Student: What stands out at this site is a phenylalanine on a strand, flanked by charged residues. The target is a GNAT family N-acetyltransferase from Cohnella, and the binder is an 85-residue minibinder.
Target sequence: MNNEELPILTLTPMTEQDGQAICDWRYPPPYELFKWPTWAWMVENDREFADPDLRREQFLSTRIRNTGELVGYVQLFPMDRTLRIGMGLHPEYCDRGLGTILTKLVVEEAQRRRPEAEVDLEVEQWNTRAIRVYEKSGFAKTDSYTRKATHGTVSLFVMVWREE
Starting binder: NRFDFEKKSAKEERLYRILRHKLRRRLGETYRIADLELYFDEETKIAKVILKLGNGRTYEFSAKLDPDDFAEIDAFVDEIVEKIL

The predicted pose of the binder on its target:
């Protein structure tokens, strides 16, 4: 009767309260670095969804339709003719089949906003779980590079969405 | 987080991502980017790029630009590509 493995997800405007909650999420190994800085720090530094204009323009909250529970977020970051997407799920909702559902939702939103834009994303090369989700969702690897980050060098793939 | 938020302003990180993306497309594999550093002064709107290529050469570029104006970003990218290619 109840199919708990495939909830319906919706994308909603991100509220300040949503941003505060997202900044409190903590991920288990090996995903510890997916946490955000504290909300206070984000506000003080006008970072990302703590900036009201960026929050309105680039971020959406992900909710379970039935309950309204906040379970994730997405970002649509314009780079001229490319729309770079990002996303995250609440730690307790990872590995539950929601990644592919969320990925397809954000691609649909990207296409609605910018129908002629290329859609791409970046993913750490070690994150085979996320890479598999993106491949199932129609993304293919097109580039790789490394970048200096606070916690050392990060190796990344760039993956581009292919409609076929 | 994964974008070094502790050390870069929001506009500087945004510009870095856009510049890296555009330069990678224009330079291709022949002029592989080994390292890219970007500094952006929000008061003067001067962007400074330090670009190290896989061949060992290092280049430095500066331009005044609005980081929210893709035409101005494209002009800076054109200048960089023209000097390298």
């Amino acid at each position: 009767m109840n199919n708990e493995e495939l909830p319906i997800l919706t994308l909603t405007p991100m509220t300040e309260q949503d941003g505060q909650a997202i900044c409190d999420w903590r991920y288990p190994p090996p995903y510890e670095l997916f946490k955000w800085p504290t909300w206070a720090w984000m506000v003080e530094n006008d970072r990302e969804f703590a900036d009201p204009d960026l929050r309105r323009e680039q971020f959406l909250s992900t909710r379970i339709r039935n309950t309204g529970e906040l379970v994730g977020y997405v970002q649509l970051f314009p780079m001229d003719r490319t729309l770079r997407i990002g996303m995250g799920l609440h730690p307790e909702y990872c590995d539950r089949g929601l990644g592919t559902i969320l990925t397809k939702l954000v691609v649909e939103e990207a296409q609605r906003r910018r129908p002629e834009a290329e859609v791409d994303l970046e993913v750490e090369q070690w994150n085979t779980r996320a890479i598999r989700v993106y491949e199932k969702s129609g993304f293919a690897k097109t580039d790789s590079y490394t970048r200096k980050a606070t916690h050392g060098t990060v190796s990344l793939f760039v993956m581009v969405w292919r409609e076929e | 987080n994964r974008f070094d938020f502790e050390k870069k302003s929001a506009k500087e990180e945004r510009l870095y991502r856009i510049l890296r993306h555009k330069l990678r497309r224009r330079l291709g594999e022949t002029y592989r980017i080994a390292d890219l550093e970007l500094y952006f002064d929000e008061e003067t709107k001067i962007a400074k790029v330090i670009l190290k290529l896989g061949n060992g050469r290092t280049y430095e570029f500066s331009a005044k630009l609005d980081p929210d104006d893709f035409a101005e970003i494209d002009a800076f990218v054109d200048e960089i590509v023209e000097k390298i290619l």
The phenylalanine is Phe77. What meets it?

Tutor: The binder's helix 1. Its Arg14, Arg17 and Ile18 pack on the target's Phe77, and Ile18 also reaches Met79. Around them, binder charges face target charges: Glu13 pairs with Arg147, Arg20 and Arg24 with Asp143, Lys22 with Asp80, and Arg25 with Glu118. On helix 2, Phe70 packs on Met79 and Asp80. All of this is modelled: the structures are predicted, and the changes in binding come from a computational model that scores them, not from measurement.

Student: Take F5L in the first loop, with E13L and Y16W on helix 1. Is this mutant predicted to favour binding or disfavour it?

Tutor: Disfavour it, so the template stays as it was. Phe5 packs on the target's Arg47 and hydrogen-bonds to it through its backbone; Leu5 keeps no steady contact. Glu13 gives up its salt bridge with Arg147, and Leu13 only grazes Arg47 and Glu48. Trp16 touches Arg147 more lightly than Tyr16 does. A likely factor is that leucine has no charge to offer Arg147, but the three mutations can't be separated.

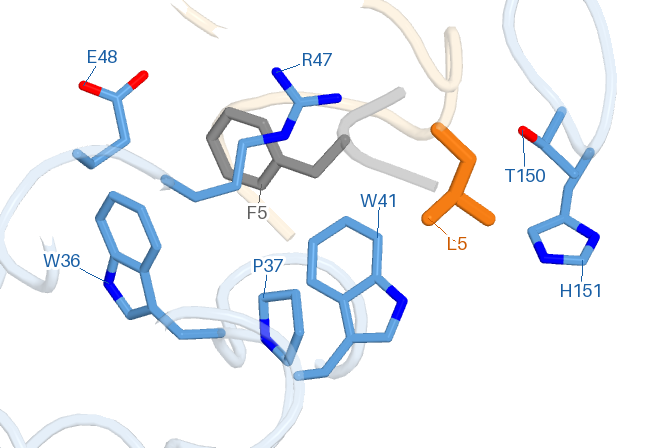
F5L, with the old side chain in gray, the new one in orange and the target's Trp36, Trp41, Arg47 and Thr150 among the residues in blue. Each close-up shows one of several predicted models, with close polar atoms joined by dashes; only those that persist from model to model count as bonds in the text.

Student: With R2K in the loop, and R14Y and R24Q on helix 1, is predicted binding tightened or loosened?

Tutor: Loosened, by the look of it, and the template is unchanged. Lys2 trades a salt bridge with Glu124 for packing on Phe34, Lys35 and Trp36, plus hydrogen bonds to Tyr73 and the backbone of Phe34. Tyr14 still packs on Phe77. Gln24 still packs on Asp143 but, being neutral, can't keep the salt bridge, which may be part of the cost. Elsewhere, Phe70 loses its packing on Met79 and Asp80, and Asp35 its salt bridge with Lys148.

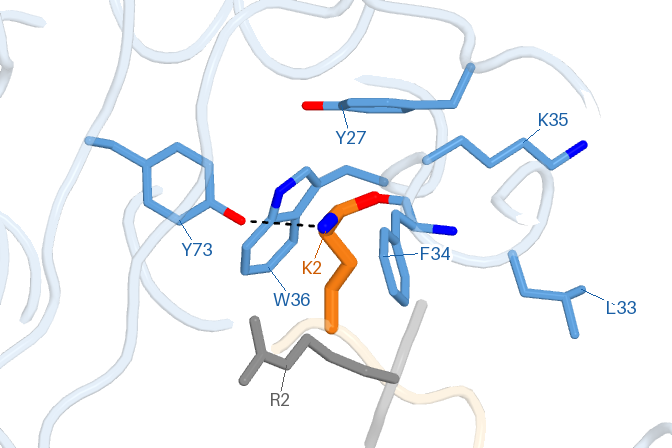
R2K, with the old binder laid onto the new pose, beside the target's Phe34, Lys35, Trp36 and Tyr73.

Student: Would the mutant with F5M and K8E in the loop and R17K on helix 1 be predicted to bind less well than the template?

Tutor: Yes, less well; the template stands. The binder shifts on the target. Met5 moves from Arg47 to Trp41, and Glu8 loses the backbone hydrogen bond Lys8 makes to Arg47. Lys17 keeps its packing on Phe77 and gains a salt bridge with Glu48. Glu13, however, swaps Arg147 for Arg47 and ends up near Glu48, where like charges probably repel. Tyr16 also leaves Arg147, while Asp4 now pairs with it.

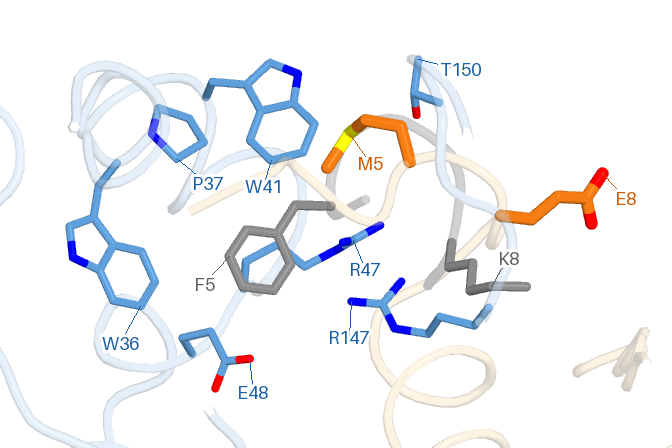
F5M and K8E, near the target's Trp41, Arg47, Glu48 and Arg147.

Student: For my report I need a short answer: what is the expected effect on binding of I18V on helix 1 with F70K on helix 2?

Tutor: Expected to diminish it, and by a large margin, so the template is kept. In the template, Ile18 packs on Phe77 and Met79, and Phe70 on Met79 and Asp80. The model finds no reliable placement for this mutant, so there are no new contacts to read. Valine is smaller than isoleucine and lysine lacks an aromatic ring, so weaker packing is a reasonable guess, though either mutation could dominate.

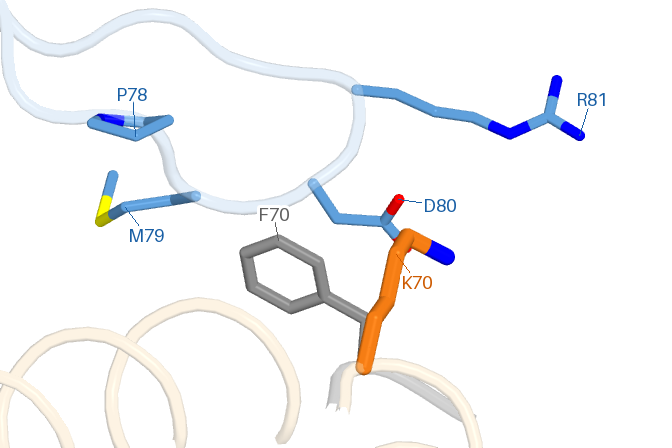
F70K, laid onto the earlier design's pose, by the target's Pro78, Met79 and Asp80.

Student: What do F3Q and E6R in the loop, with R17K on helix 1, do to the binder's predicted affinity?

Tutor: They lower it, and the template doesn't change. Phe3 only brushes Glu122, and Gln3 has no steady contact. Glu6 packs on Trp41, which Arg6 gives up. Lys17 again packs on Phe77 and gains the salt bridge with Glu48. The pose shifts here too, and both Glu13 and Tyr16 lose Arg147. Losing that charge pair may outweigh the one gained, but the contacts don't settle it.

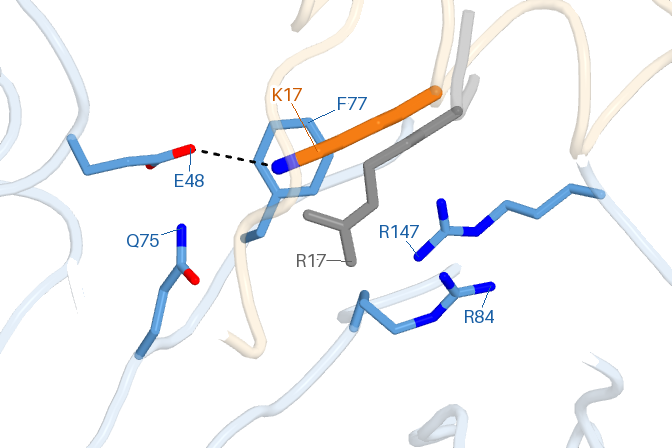
R17K, beside the target's Glu48, Phe77 and Arg147.

Student: If we swap in R25A on helix 1, E29D in the loop after it and F70Y on helix 2, is the binder predicted to hold on any differently?

Tutor: Yes, it loses hold; the template remains. Arg25 has a salt bridge with Glu118, and Ala25 has no charge to replace it, a plausible cost. Glu29 sits near Asp143, like charge to like, and Asp29 no longer does. Tyr70 hydrogen-bonds to the backbone of Pro78 but gives up Phe70's packing on Met79 and Asp80. Arg2 gains contacts with Phe34 and Trp36, evidently not enough to compensate.

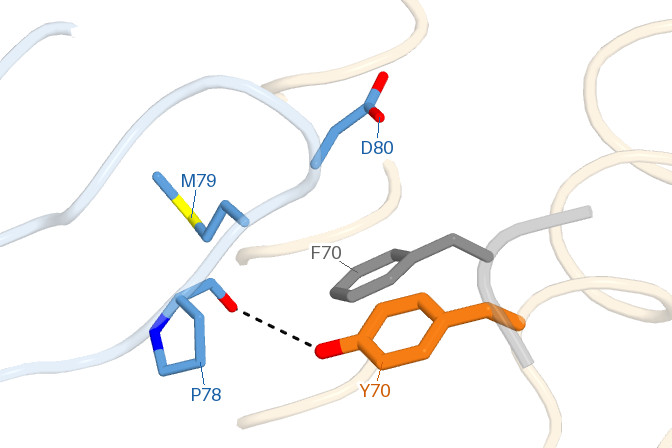
F70Y, at the target's Pro78, Met79 and Asp80.

Student: Does Y16I on helix 1 with F70R on helix 2 favour predicted binding or disfavour it?

Tutor: Disfavours it strongly, so the template holds. Tyr16 packs on Arg147, and Phe70 on Met79 and Asp80. Once more no trustworthy pose emerges, so what replaces those contacts is unknown. Both mutations remove an aromatic ring, which may be the common weakness; arginine's charge, although opposite to Asp80's, doesn't rescue the pair.

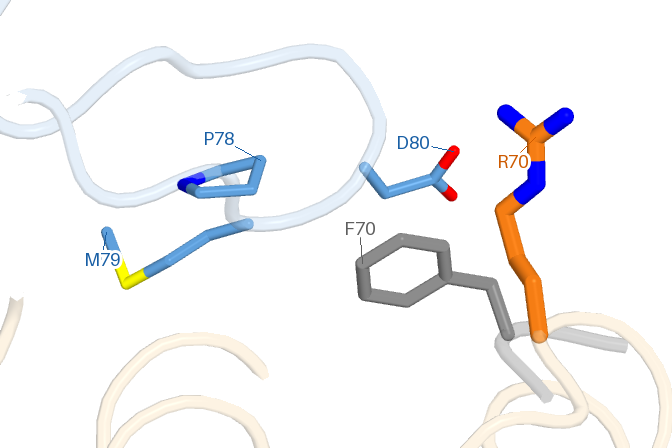
F70R, laid onto the earlier design's pose, by the target's Pro78, Met79 and Asp80.

Student: With R20I and K22R, both on helix 1, is binding predicted to be tightened or loosened?

Tutor: Loosened, and badly; the template is retained. Arg20 pairs with Asp143 and packs on Tyr145, while Lys22 pairs with Asp80. The mutant has no dependable pose. K22R preserves the positive charge, whereas R20I removes one facing Asp143, so R20I is the likelier culprit, but nothing here isolates it.

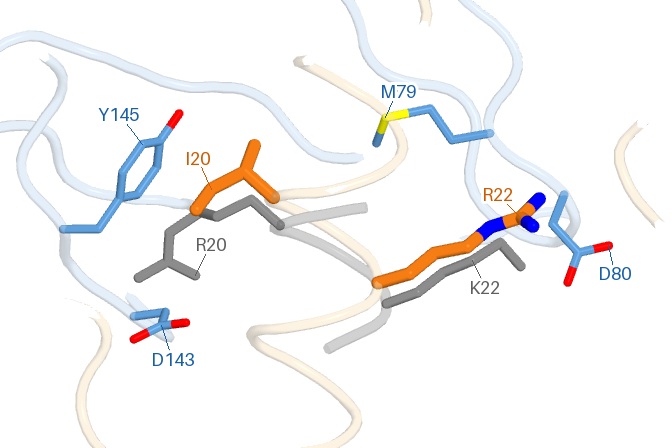
R20I and K22R, near the target's Asp80, Asp143 and Tyr145.

Student: Would the mutant with D4W in the loop, R25K on helix 1 and K52E on strand 2 be predicted to bind less well than the template?

Tutor: No, it would bind better, and it becomes the new template. Asp4 packs on Ala149 and Thr150 and hydrogen-bonds to Thr150. Trp4 packs on Pro37 instead and bonds to Thr150 through its backbone. Lys25 keeps the salt bridge with Glu118, and residue 52 has no steady contact either way. Asp35 loses Lys148. Tryptophan's large ring against Pro37 may help, though the gain belongs to the three mutations together.

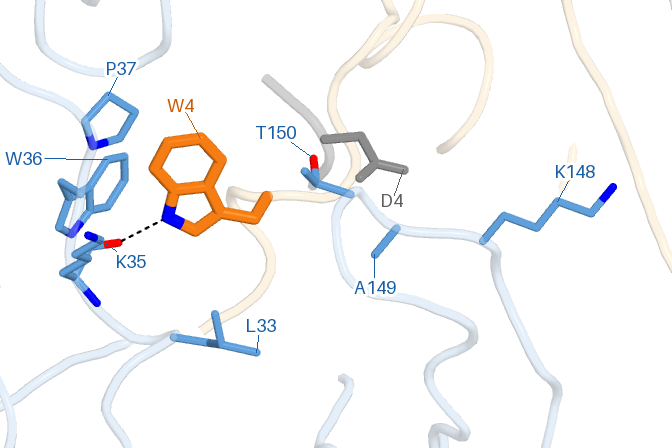
D4W, among the target's Trp36, Pro37, Ala149 and Thr150.

Student: A short answer again: what is the expected effect of A10E on helix 1, E37Y on strand 1 and F70H on helix 2?

Tutor: Expected to diminish binding, severely; the D4W, R25K, K52E design stays the template. Ala10 lightly touches Asn45, Asp46 and Arg47, Glu37 grazes Lys148, and Phe70 packs on Asp80. No credible pose survives to show what follows. Glu10 would bring a negative charge towards Asp46, one possible problem among three mutations.

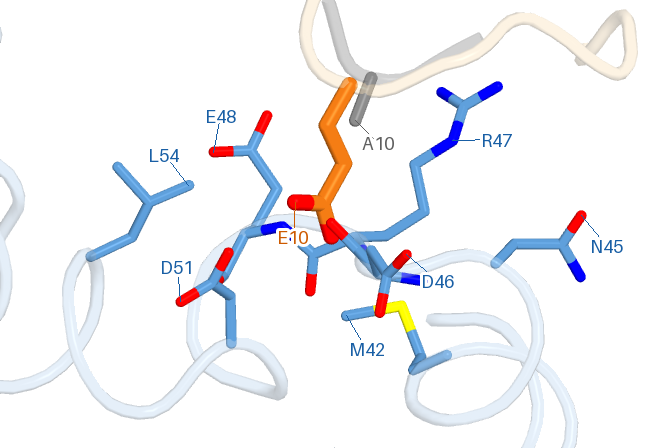
A10E, laid onto the earlier design's pose, by the target's Asn45, Asp46 and Arg47.

Student: What do Y16W on helix 1 and D74N on helix 2 do to predicted affinity?

Tutor: They raise it, and both mutations join the template. Tyr16 packs on Arg147; Trp16 packs on Arg147 and Tyr145. Asp74 sits near Asp80 with the same charge, while Asn74 hydrogen-bonds to it. Removing that repulsion is a plausible benefit, alongside the broader aromatic contact. Arg17 loses a salt bridge with Glu48, yet the prediction still improves.

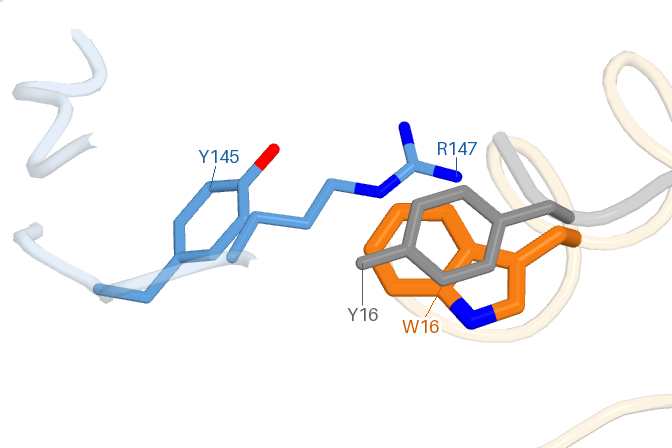
Y16W, against the target's Tyr145 and Arg147.

Student: If we swap in F3T and E6L in the loop and R20H on helix 1, is the binder predicted to hold on any differently?

Tutor: Yes, it holds on better, and this becomes the template. Residue 3 has no steady contact before or after, and residue 6 only skims Arg47 and Thr150 in both forms. His20 keeps the packing on Tyr145 but drops Arg20's salt bridge with Asp143. Arg32 now pairs with Asp143 and hydrogen-bonds to the backbone of Ser144, which may cover that loss. Trp16 leaves Tyr145, and Arg24 comes near Arg84, so not every change looks helpful.

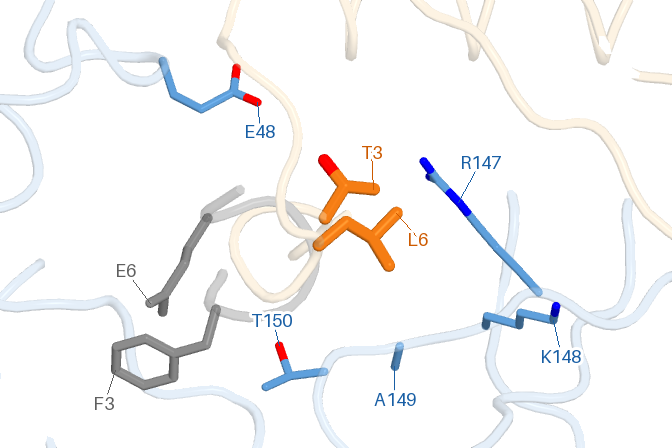
F3T and E6L, with the old binder laid onto the new pose, near the target's Arg147, Ala149 and Thr150.

Student: Does R14K with R24W, both on helix 1, favour predicted binding or disfavour it?

Tutor: Disfavours it, heavily; the template is untouched. Lys14 still packs on Phe77. Trp24 packs on Asp143, Tyr145 and Val158, but has no charge to replace Arg24's salt bridge with Asp143, a probable reason for the drop. Glu13 also loses its salt bridge with Arg147, and Ile18 its packing on Met79.

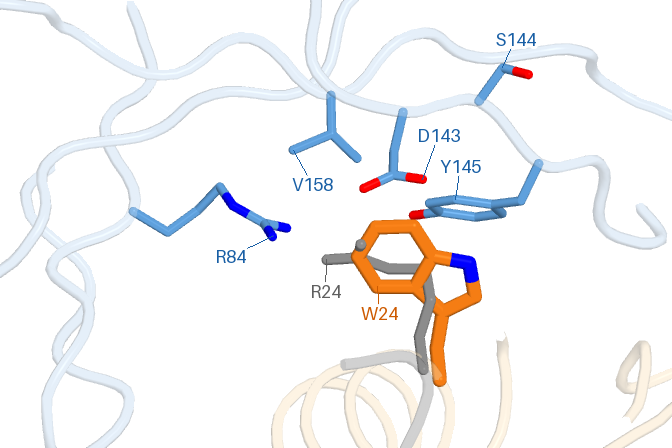
R24W, among the target's Asp143, Tyr145 and Val158.

Student: With R17K on helix 1, A34L on strand 1 and E42P in a loop, is predicted binding tightened or loosened?

Tutor: Seemingly neither, so the template is left alone. Lys17 packs on Phe77 as Arg17 does, but without the salt bridge to Glu48. Leu34 just reaches Thr146, and residue 42 touches nothing steadily in either form. Perhaps the packing on Phe77 matters more here than the charge pair.

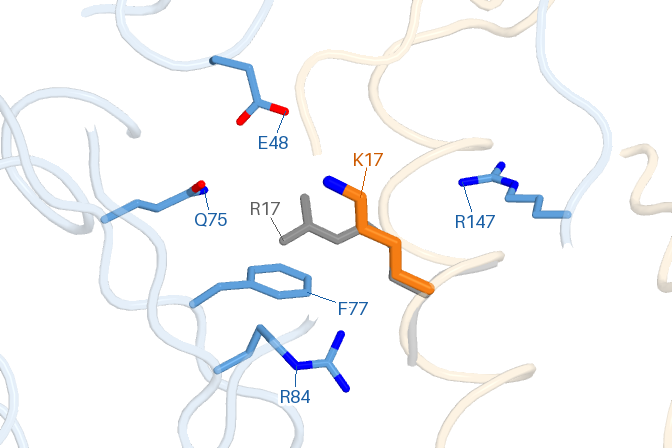
R17K, by the target's Glu48 and Phe77.

Student: Would the mutant with R2K in the loop, and H20R and K25S on helix 1, be predicted to bind less well than the template?

Tutor: Yes, less well, and the template stays put. Lys2 keeps Trp36 and Tyr73 and adds packing on Phe34. Arg20 regains Asp143, but Arg32 loses both Asp143 and Ser144. Ser25 is neutral and drops the salt bridge with Glu118, a likely contributor.

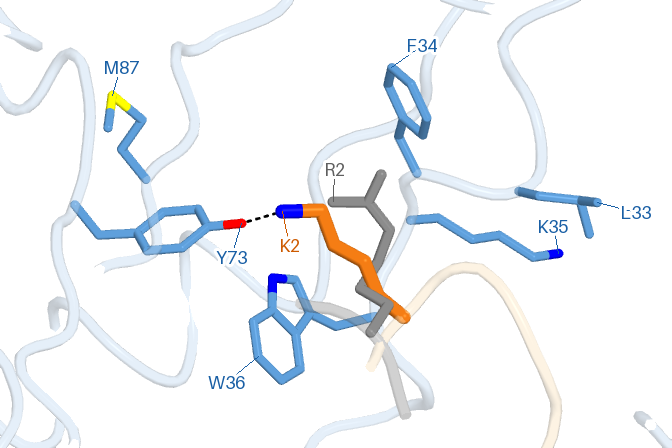
R2K, near the target's Phe34, Trp36 and Tyr73.

Student: Which design comes out best overall?

Tutor: The one carrying D4W, R25K, K52E, Y16W, D74N, F3T, E6L and R20H, predicted to bind far better than the start.
Best design: NRTWFLKKSAKEERLWRILHHKLRKRLGETYRIADLELYFDEETKIAKVILELGNGRTYEFSAKLDPDDFAEINAFVDEIVEKIL

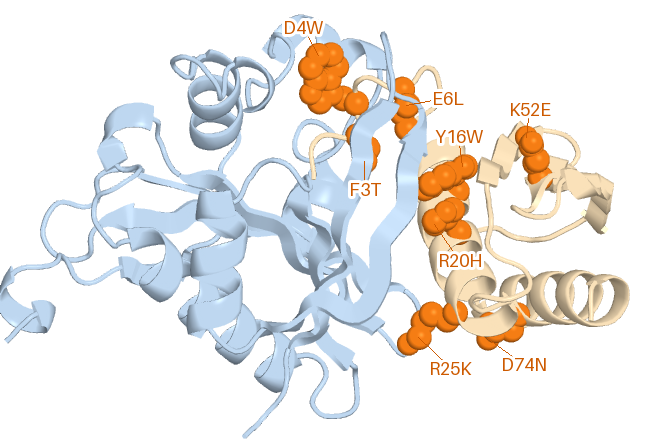
The whole complex, target pale blue and binder pale orange, with the side chains that differ from the start as orange spheres.

Student: So what does this target want from a binder?

Tutor: The predictions favor a helix that packs on Phe77 and Met79 and matches the charges around them. Keep Ile18 there, and Phe70 beside Met79 and Asp80: Lys, Arg, Tyr and His at 70 all appear in weaker mutants, though never alone. Keep a basic residue at 25 for Glu118, since Lys serves and Ala and Ser both coincide with losses. Keep Arg24 for Asp143; Gln and Trp fare worse in company. Glu13 suits Arg147. At 17, Arg or Lys can cover Phe77, and the Glu48 salt bridge seems dispensable.

Position 16 seems to want an aromatic, with Trp promising but not proven, as it appears in both a weaker and a stronger mutant. His20 works when Arg32 takes over Asp143. In the loop, Phe5 looks safer than Leu or Met. Avoid acids facing Asp80, where Asn74 seems better than Asp, and don't simply count contacts: Lys2 gains some in two mutants that both rank worse.